Interviewer: The target is a KTSC domain-containing protein from Methanosphaera stadtmanae.

Target sequence: MDRIPVESSYINSVGYDIHSSTLEIEFKPDYVVFDYLNVPYSVYVAFMNSSSLGKFFHKYIKHHYQDVQII

Starting nanobody, numbered sequentially: EVQLVESGGGLVQPGGSLRLSCAASGFTDNDYFMAWFRQAPGKEREGVSGILPEFGVIYYADSVKGRFTISSDNAKNTVYLQMNSLRPEDTAVYYCARPSNPLVFTLEPGGMDYWGKGTLVTVSS

A model of the two together, with the target as the first chain:
Amino acid sequence: MDRIPVESSYINSVGYDIHSSTLEIEFKPDYVVFDYLNVPYSVYVAFMNSSSLGKFFHKYIKHHYQDVQII
Amino acid sequence: EVQLVESGGGLVQPGGSLRLSCAASGFTDNDYFMAWFRQAPGKEREGVSGILPEFGVIYYADSVKGRFTISSDNAKNTVYLQMNSLRPEDTAVYYCARPSNPLVFTLEPGGMDYWGKGTLVTVSS
Repeated sequence: MDRIPVESSYINSVGYDIHSSTLEIEFKPDYVVFDYLNVPYSVYVAFMNSSSLGKFFHKYIKHHYQDVQII
Repeated sequence: EVQLVESGGGLVQPGGSLRLSCAASGFTDNDYFMAWFRQAPGKEREGVSGILPEFGVIYYADSVKGRFTISSDNAKNTVYLQMNSLRPEDTAVYYCARPSNPLVFTLEPGGMDYWGKGTLVTVSS
């Protein structure tokens, strides 16, 4: 999955696969990568347009979707 | 009691402006997407604009981009819709709406659970 670099103290890059509805996030500082499963496209769009990716992640993504560490 | 109350509708000439307000009350959690919808006679209710205030997430329907501006005053639990360069086709009842699900961020009416009674906007010469 291709990821886009983002401006955040907490998140390094973000990707989304529309066919599987999988949100992929690379975190700072260790560059671990997680997949978040069954995330609606509208949630991904709101996330990417938010003023703070880290705060949005904690409020609306973390613990709301099944996650799998892939790196 | 949970309420959404719209105000600011009226009669205005084409090219004019109106500012709509939506005051929210009775909600215990205000971290939700809020949206404006409109319904013209004989038409389906359609999304106009939406806002998630804390995160600056803002949506507009293509038909209103550049003419309408959504904003919020979180201290007053109020969302505003500034409508400029109004056209006869903007004539409709305007509704404020909010989901009960905090993960809904769309302008689809089916995602909304709380609705105001609406305020009429008439754009006519």

Designer: Every structure and binding outcome here is a computer prediction, not a measurement.

Interviewer: Does the replacement G56N, in the binder's CDR2, hurt or help binding?

Designer: It helps, in the prediction, and becomes part of the best design so far. Glycine and asparagine both only graze the target's N49 and S51, so the contacts don't explain the gain. Asparagine may make the loop less flexible.

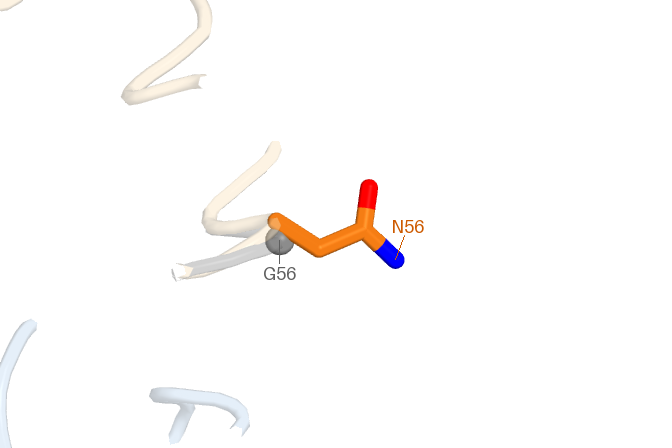
G56N with no target residue near enough to draw; close-ups show old side chains in gray, new ones in orange and target residues in blue. These views use one predicted model apiece and draw its polar contacts as dashes; only those that persist from model to model count as bonds in the text.

Interviewer: Is binding better after F105D, in CDR3?

Designer: No, it's predicted to be far worse, with no reliable bound arrangement. The phenylalanine rests against the target's V43, A46, F56 and Y60, a largely hydrophobic patch. Aspartate probably covers that surface poorly and brings a charge that is costly to bury.

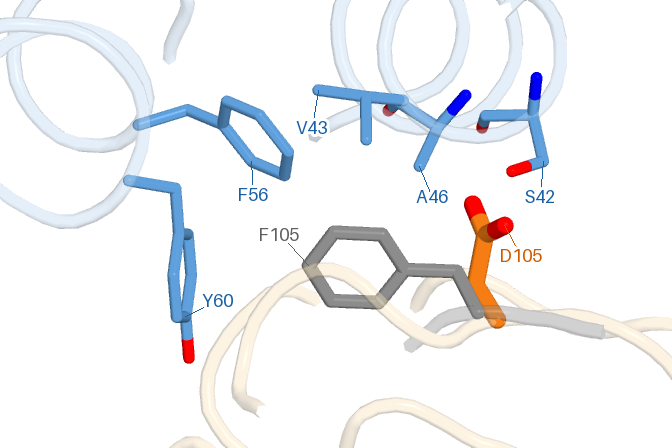
F105D laid onto the earlier design's pose, with target residues V43, A46, F56 and Y60.

Interviewer: What consequence do F55R, P102I and F105Y have together?

Designer: Predicted binding becomes much weaker, and the binder's placement is uncertain. In CDR2, F55 lies against the target's S50, K55, F56, K59 and Y60, so arginine would put a positive charge near lysines. In CDR3, P102 only brushes target Y60, while tyrosine at 105 adds a hydroxyl to the hydrophobic patch. This design can't separate their effects.

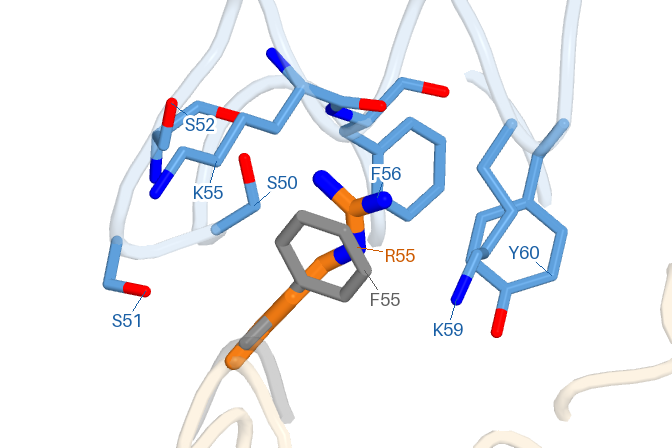
F55R laid onto the earlier design's pose, with target residues S50, K55, F56, K59 and Y60.

Interviewer: Suppose the best design so far acquires Y32G, L52M and E54T. Which way does binding move?

Designer: Most likely far downward, as no dependable complex is predicted. Y32, in CDR1, has no lasting contact with the target. In CDR2, L52 leans on target Y60, and E54 forms a salt bridge with target K59 that neutral threonine cannot make. Any of these replacements could contribute.

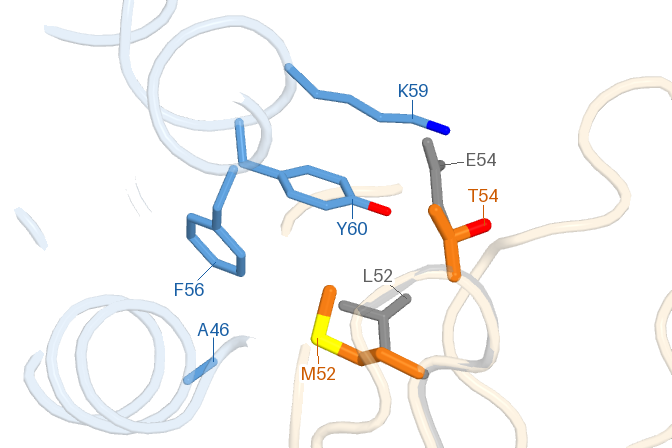
L52M and E54T, with target residues A46, F56, K59 and Y60.

Interviewer: Does a design with F55D, Y59G and L103I bind more tightly than the best so far?

Designer: No, it's predicted to bind far less tightly, without a clear position on the target. It gives up the F55 ring and the CDR2 tyrosine that touches target V45. It also reshapes L103, the CDR3 residue against target Y60 and H64. Lost hydrophobic contact is a plausible cause, though I can't assign it to one replacement.

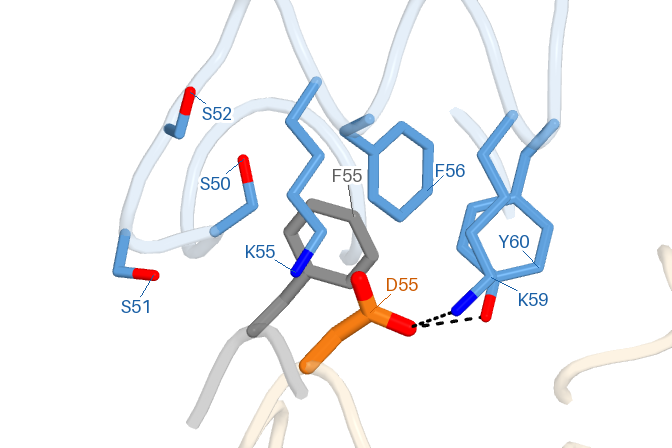
F55D, with target residues S50, K55, F56, K59 and Y60.

Interviewer: Do D31N, L52A and F105R together hurt or help?

Designer: They hurt predicted binding badly, and no convincing complex emerges. D31, in CDR1, has a salt bridge to target K59 and a backbone hydrogen bond to target Y60. Asparagine removes the charge for that bridge, alanine shortens the side chain reaching Y60, and arginine puts a charge on the hydrophobic patch. All could matter.

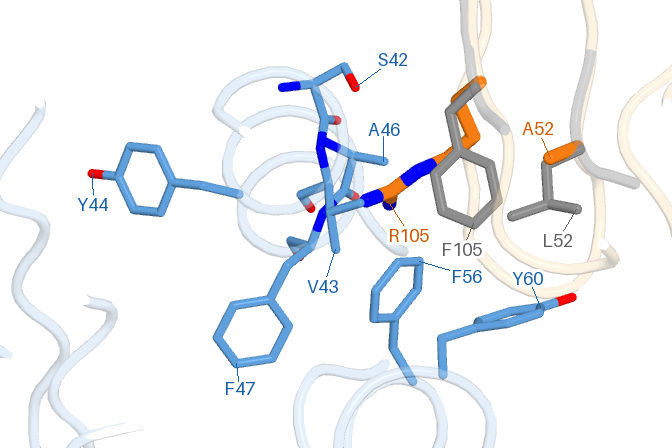
F105R and L52A laid onto the earlier design's pose, with target residues including V43, A46, F56 and Y60.

Interviewer: Is binding better after L52M alone?

Designer: No, the prediction is far worse, with no trustworthy placement. Methionine is also hydrophobic, but it is longer and unbranched, so the fit against target Y60 may depend on leucine's shape. This replacement could by itself account for the earlier drop with Y32G and E54T.

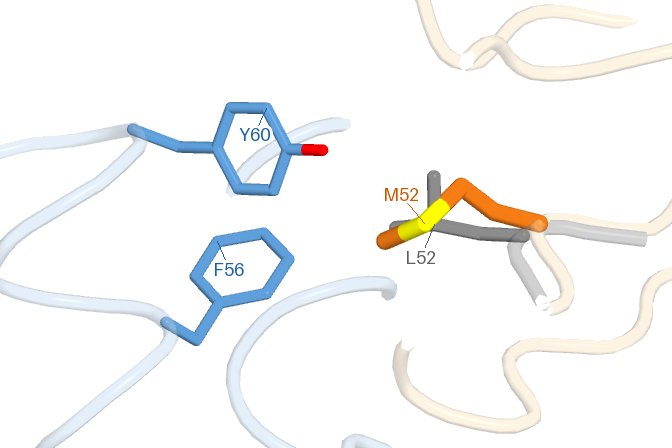
L52M, with target residues F56 and Y60.

Interviewer: What does Y59M do to binding?

Designer: Very little; predicted binding is about the same, and the best design so far keeps tyrosine. That tyrosine touches target V45, whereas methionine makes no consistent contact, which suggests the contact with V45 contributes little.

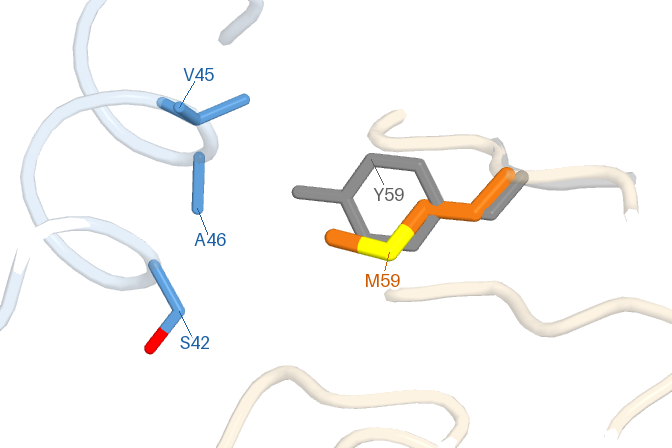
Y59M, with target residues S42, V45 and A46.

Interviewer: If CDR2 acquires L52F, N56H and V57I, where does binding go?

Designer: Downward, by the prediction, although the local contacts look fuller. Phenylalanine still meets target Y60, and histidine now rests on target S51. Isoleucine keeps valine's contacts with target A46 and S50 and also reaches F56. However, binder D31 loses its packing against target K59 and its backbone hydrogen bond to Y60. The added bulk may shift the binder, but no single replacement can be blamed.

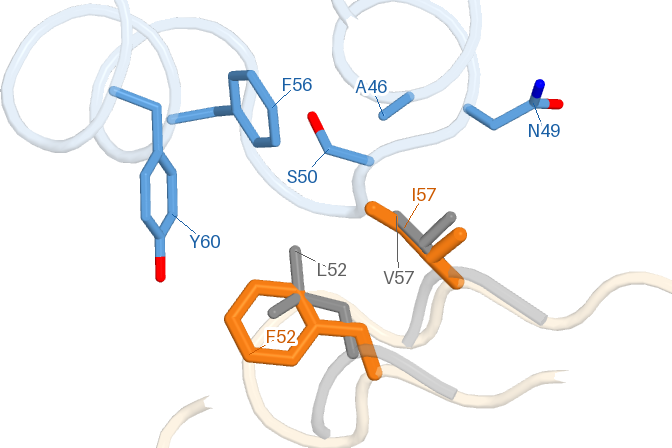
V57I and L52F, with target residues A46, N49, S50, F56 and Y60.

Interviewer: Does the F55Q design bind more tightly than the best so far?

Designer: No, much less tightly in the model. Glutamine keeps the backbone hydrogen bonds with target S51 and still touches S50 and F56, but it loses K55, K59 and Y60. Binder V57 picks up target N49, while D31 loses its hydrogen bond to Y60. The backbone bonds apparently can't make up for the missing ring.

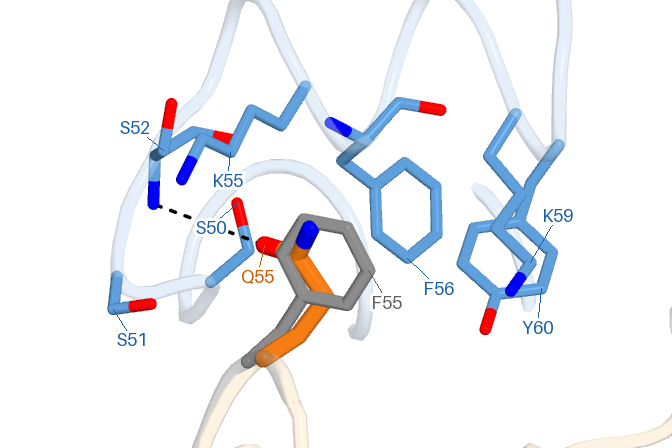
F55Q, with target residues S50, S51, K55, F56, K59 and Y60.

Interviewer: Does V57N hurt or help?

Designer: It hurts predicted binding greatly, leaving the bound position unresolved. Valine sits against the target's A46 and S50. Asparagine is similar in size but polar, so this spot probably prefers a compact hydrophobic group.

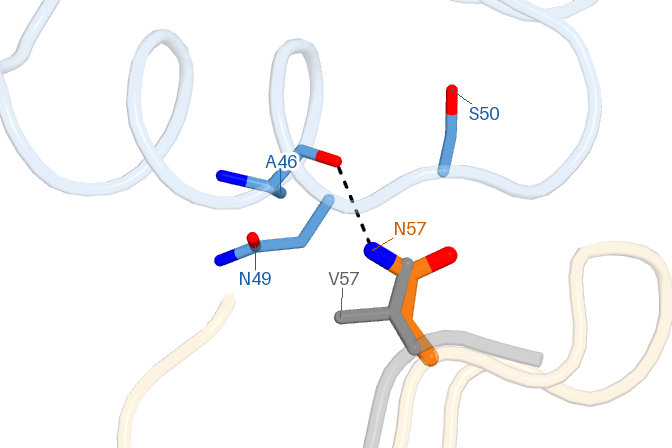
V57N, with target residues A46, N49 and S50.

Interviewer: Is binding better after P102R, G111D and D113G, all in CDR3?

Designer: Better, yes, in the prediction, and all three join G56N in the best design so far. Arginine only skims target Y60, as proline does, and positions 111 and 113 have no lasting target contact before or after. Their contacts don't explain the gain. A change in loop shape is possible, but no one replacement can take the credit.

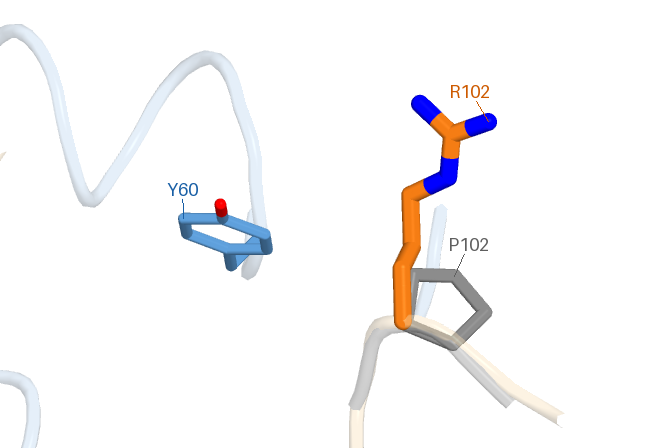
P102R, with target residue Y60.

Interviewer: What consequence does F55I have?

Designer: Predicted binding becomes much weaker. Isoleucine keeps the backbone hydrogen bonds with target S51 and the contacts with S50, K55, F56 and Y60, losing only K59. Being hydrophobic seems insufficient here; the reach and flat face of phenylalanine probably matter.

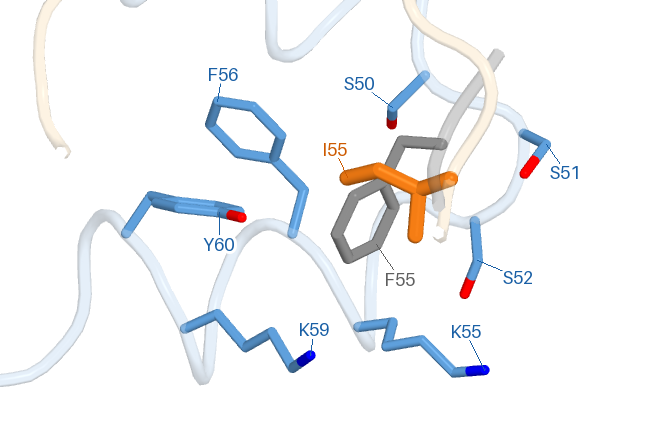
F55I, with target residues S50, S51, K55, F56, K59 and Y60.

Interviewer: Suppose CDR3 acquires T106L. Which direction does binding take?

Designer: Most likely downward. Threonine scarcely reaches target S42, and leucine makes fuller contact with it. But binder L52 loses a contact it now has with target F56, and binder R102 comes close to target K59, another positive charge. Those shifts may outweigh the added contact.

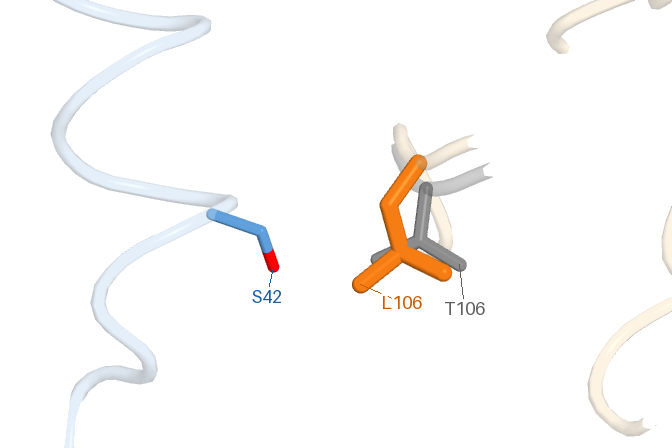
T106L, with target residue S42.

Interviewer: Does the F55Y design bind more tightly than the best so far?

Designer: No, it's predicted to bind far less tightly. Tyrosine keeps the backbone hydrogen bonds and most of the ring's contacts, and binder E54 gains a hydrogen bond to target Y60. Yet position 55 loses target K59, as it does with glutamine and isoleucine. The extra hydroxyl may disturb a close fit, though the contacts only partly explain so large a drop.

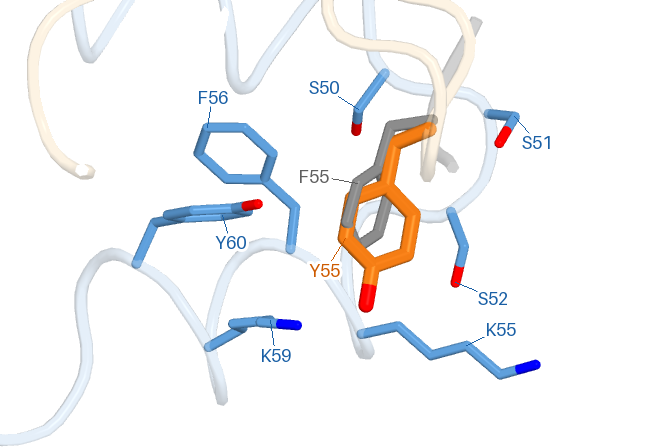
F55Y, with target residues S50, S51, K55, F56, K59 and Y60.

Interviewer: Does F105Y on its own hurt or help?

Designer: It hurts predicted binding severely, and the binder finds no dependable position. The only addition is a hydroxyl, so the patch formed by target V43, A46, F56 and Y60 may lack room or a hydrogen-bond partner for it. This would also be enough to explain the earlier drop alongside F55R and P102I.

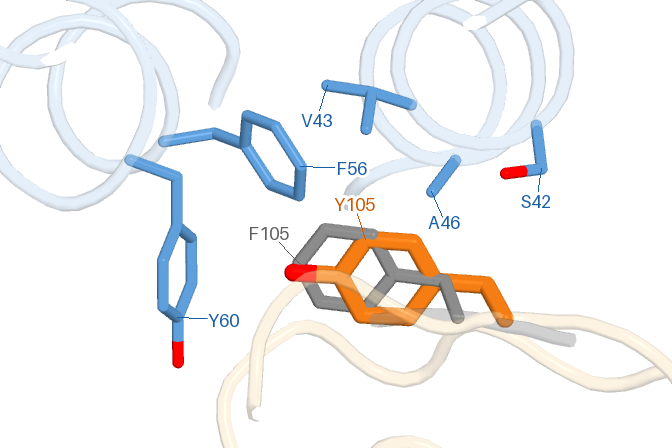
F105Y, with target residues S42, V43, A46, F56 and Y60.

Interviewer: Which design is best overall?

Designer: The one carrying G56N, P102R, G111D and D113G. It is predicted to bind far better than the starting nanobody, with moderate confidence in the interface.

Final sequence: EVQLVESGGGLVQPGGSLRLSCAASGFTDNDYFMAWFRQAPGKEREGVSGILPEFNVIYYADSVKGRFTISSDNAKNTVYLQMNSLRPEDTAVYYCARPSNRLVFTLEPGDMGYWGKGTLVTVSS

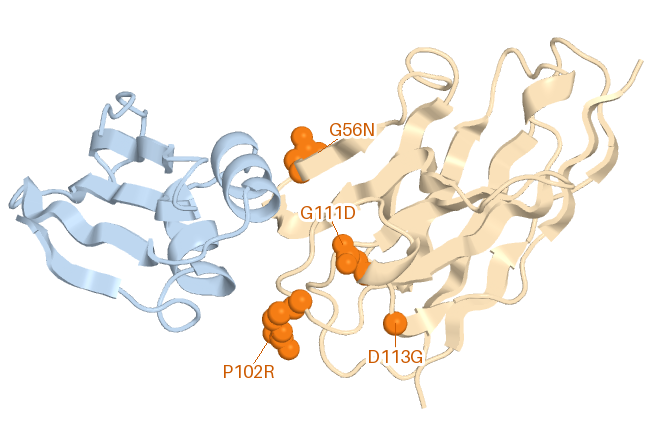
The final complex, with the target pale blue, the binder pale orange and side chains that differ from the start as orange spheres.

Interviewer: What does this target want from a binder?

Designer: The predictions favor close hydrophobic packing around the target's helical residues F56 and Y60. Binder F55 and F105 both meet that pair, and F55 also makes backbone hydrogen bonds with target S51. Both positions favor phenylalanine, with even tyrosine faring much worse. Beside them, the predictions favor leucine at 52 and a compact hydrophobic residue, valine, at 57.

The best design also keeps acidic D31 and E54 paired with target K59, and L103 against target Y60 and H64, although none is changed in isolation. Binder Y59 appears more forgiving.

The predictions argue against polar or charged side chains at binder positions 55, 57 and 105, and against added bulk that gains a local contact while disturbing others. They favor keeping the central contacts intact and varying loop positions that touch the target lightly or not at all, where the predicted gains arise.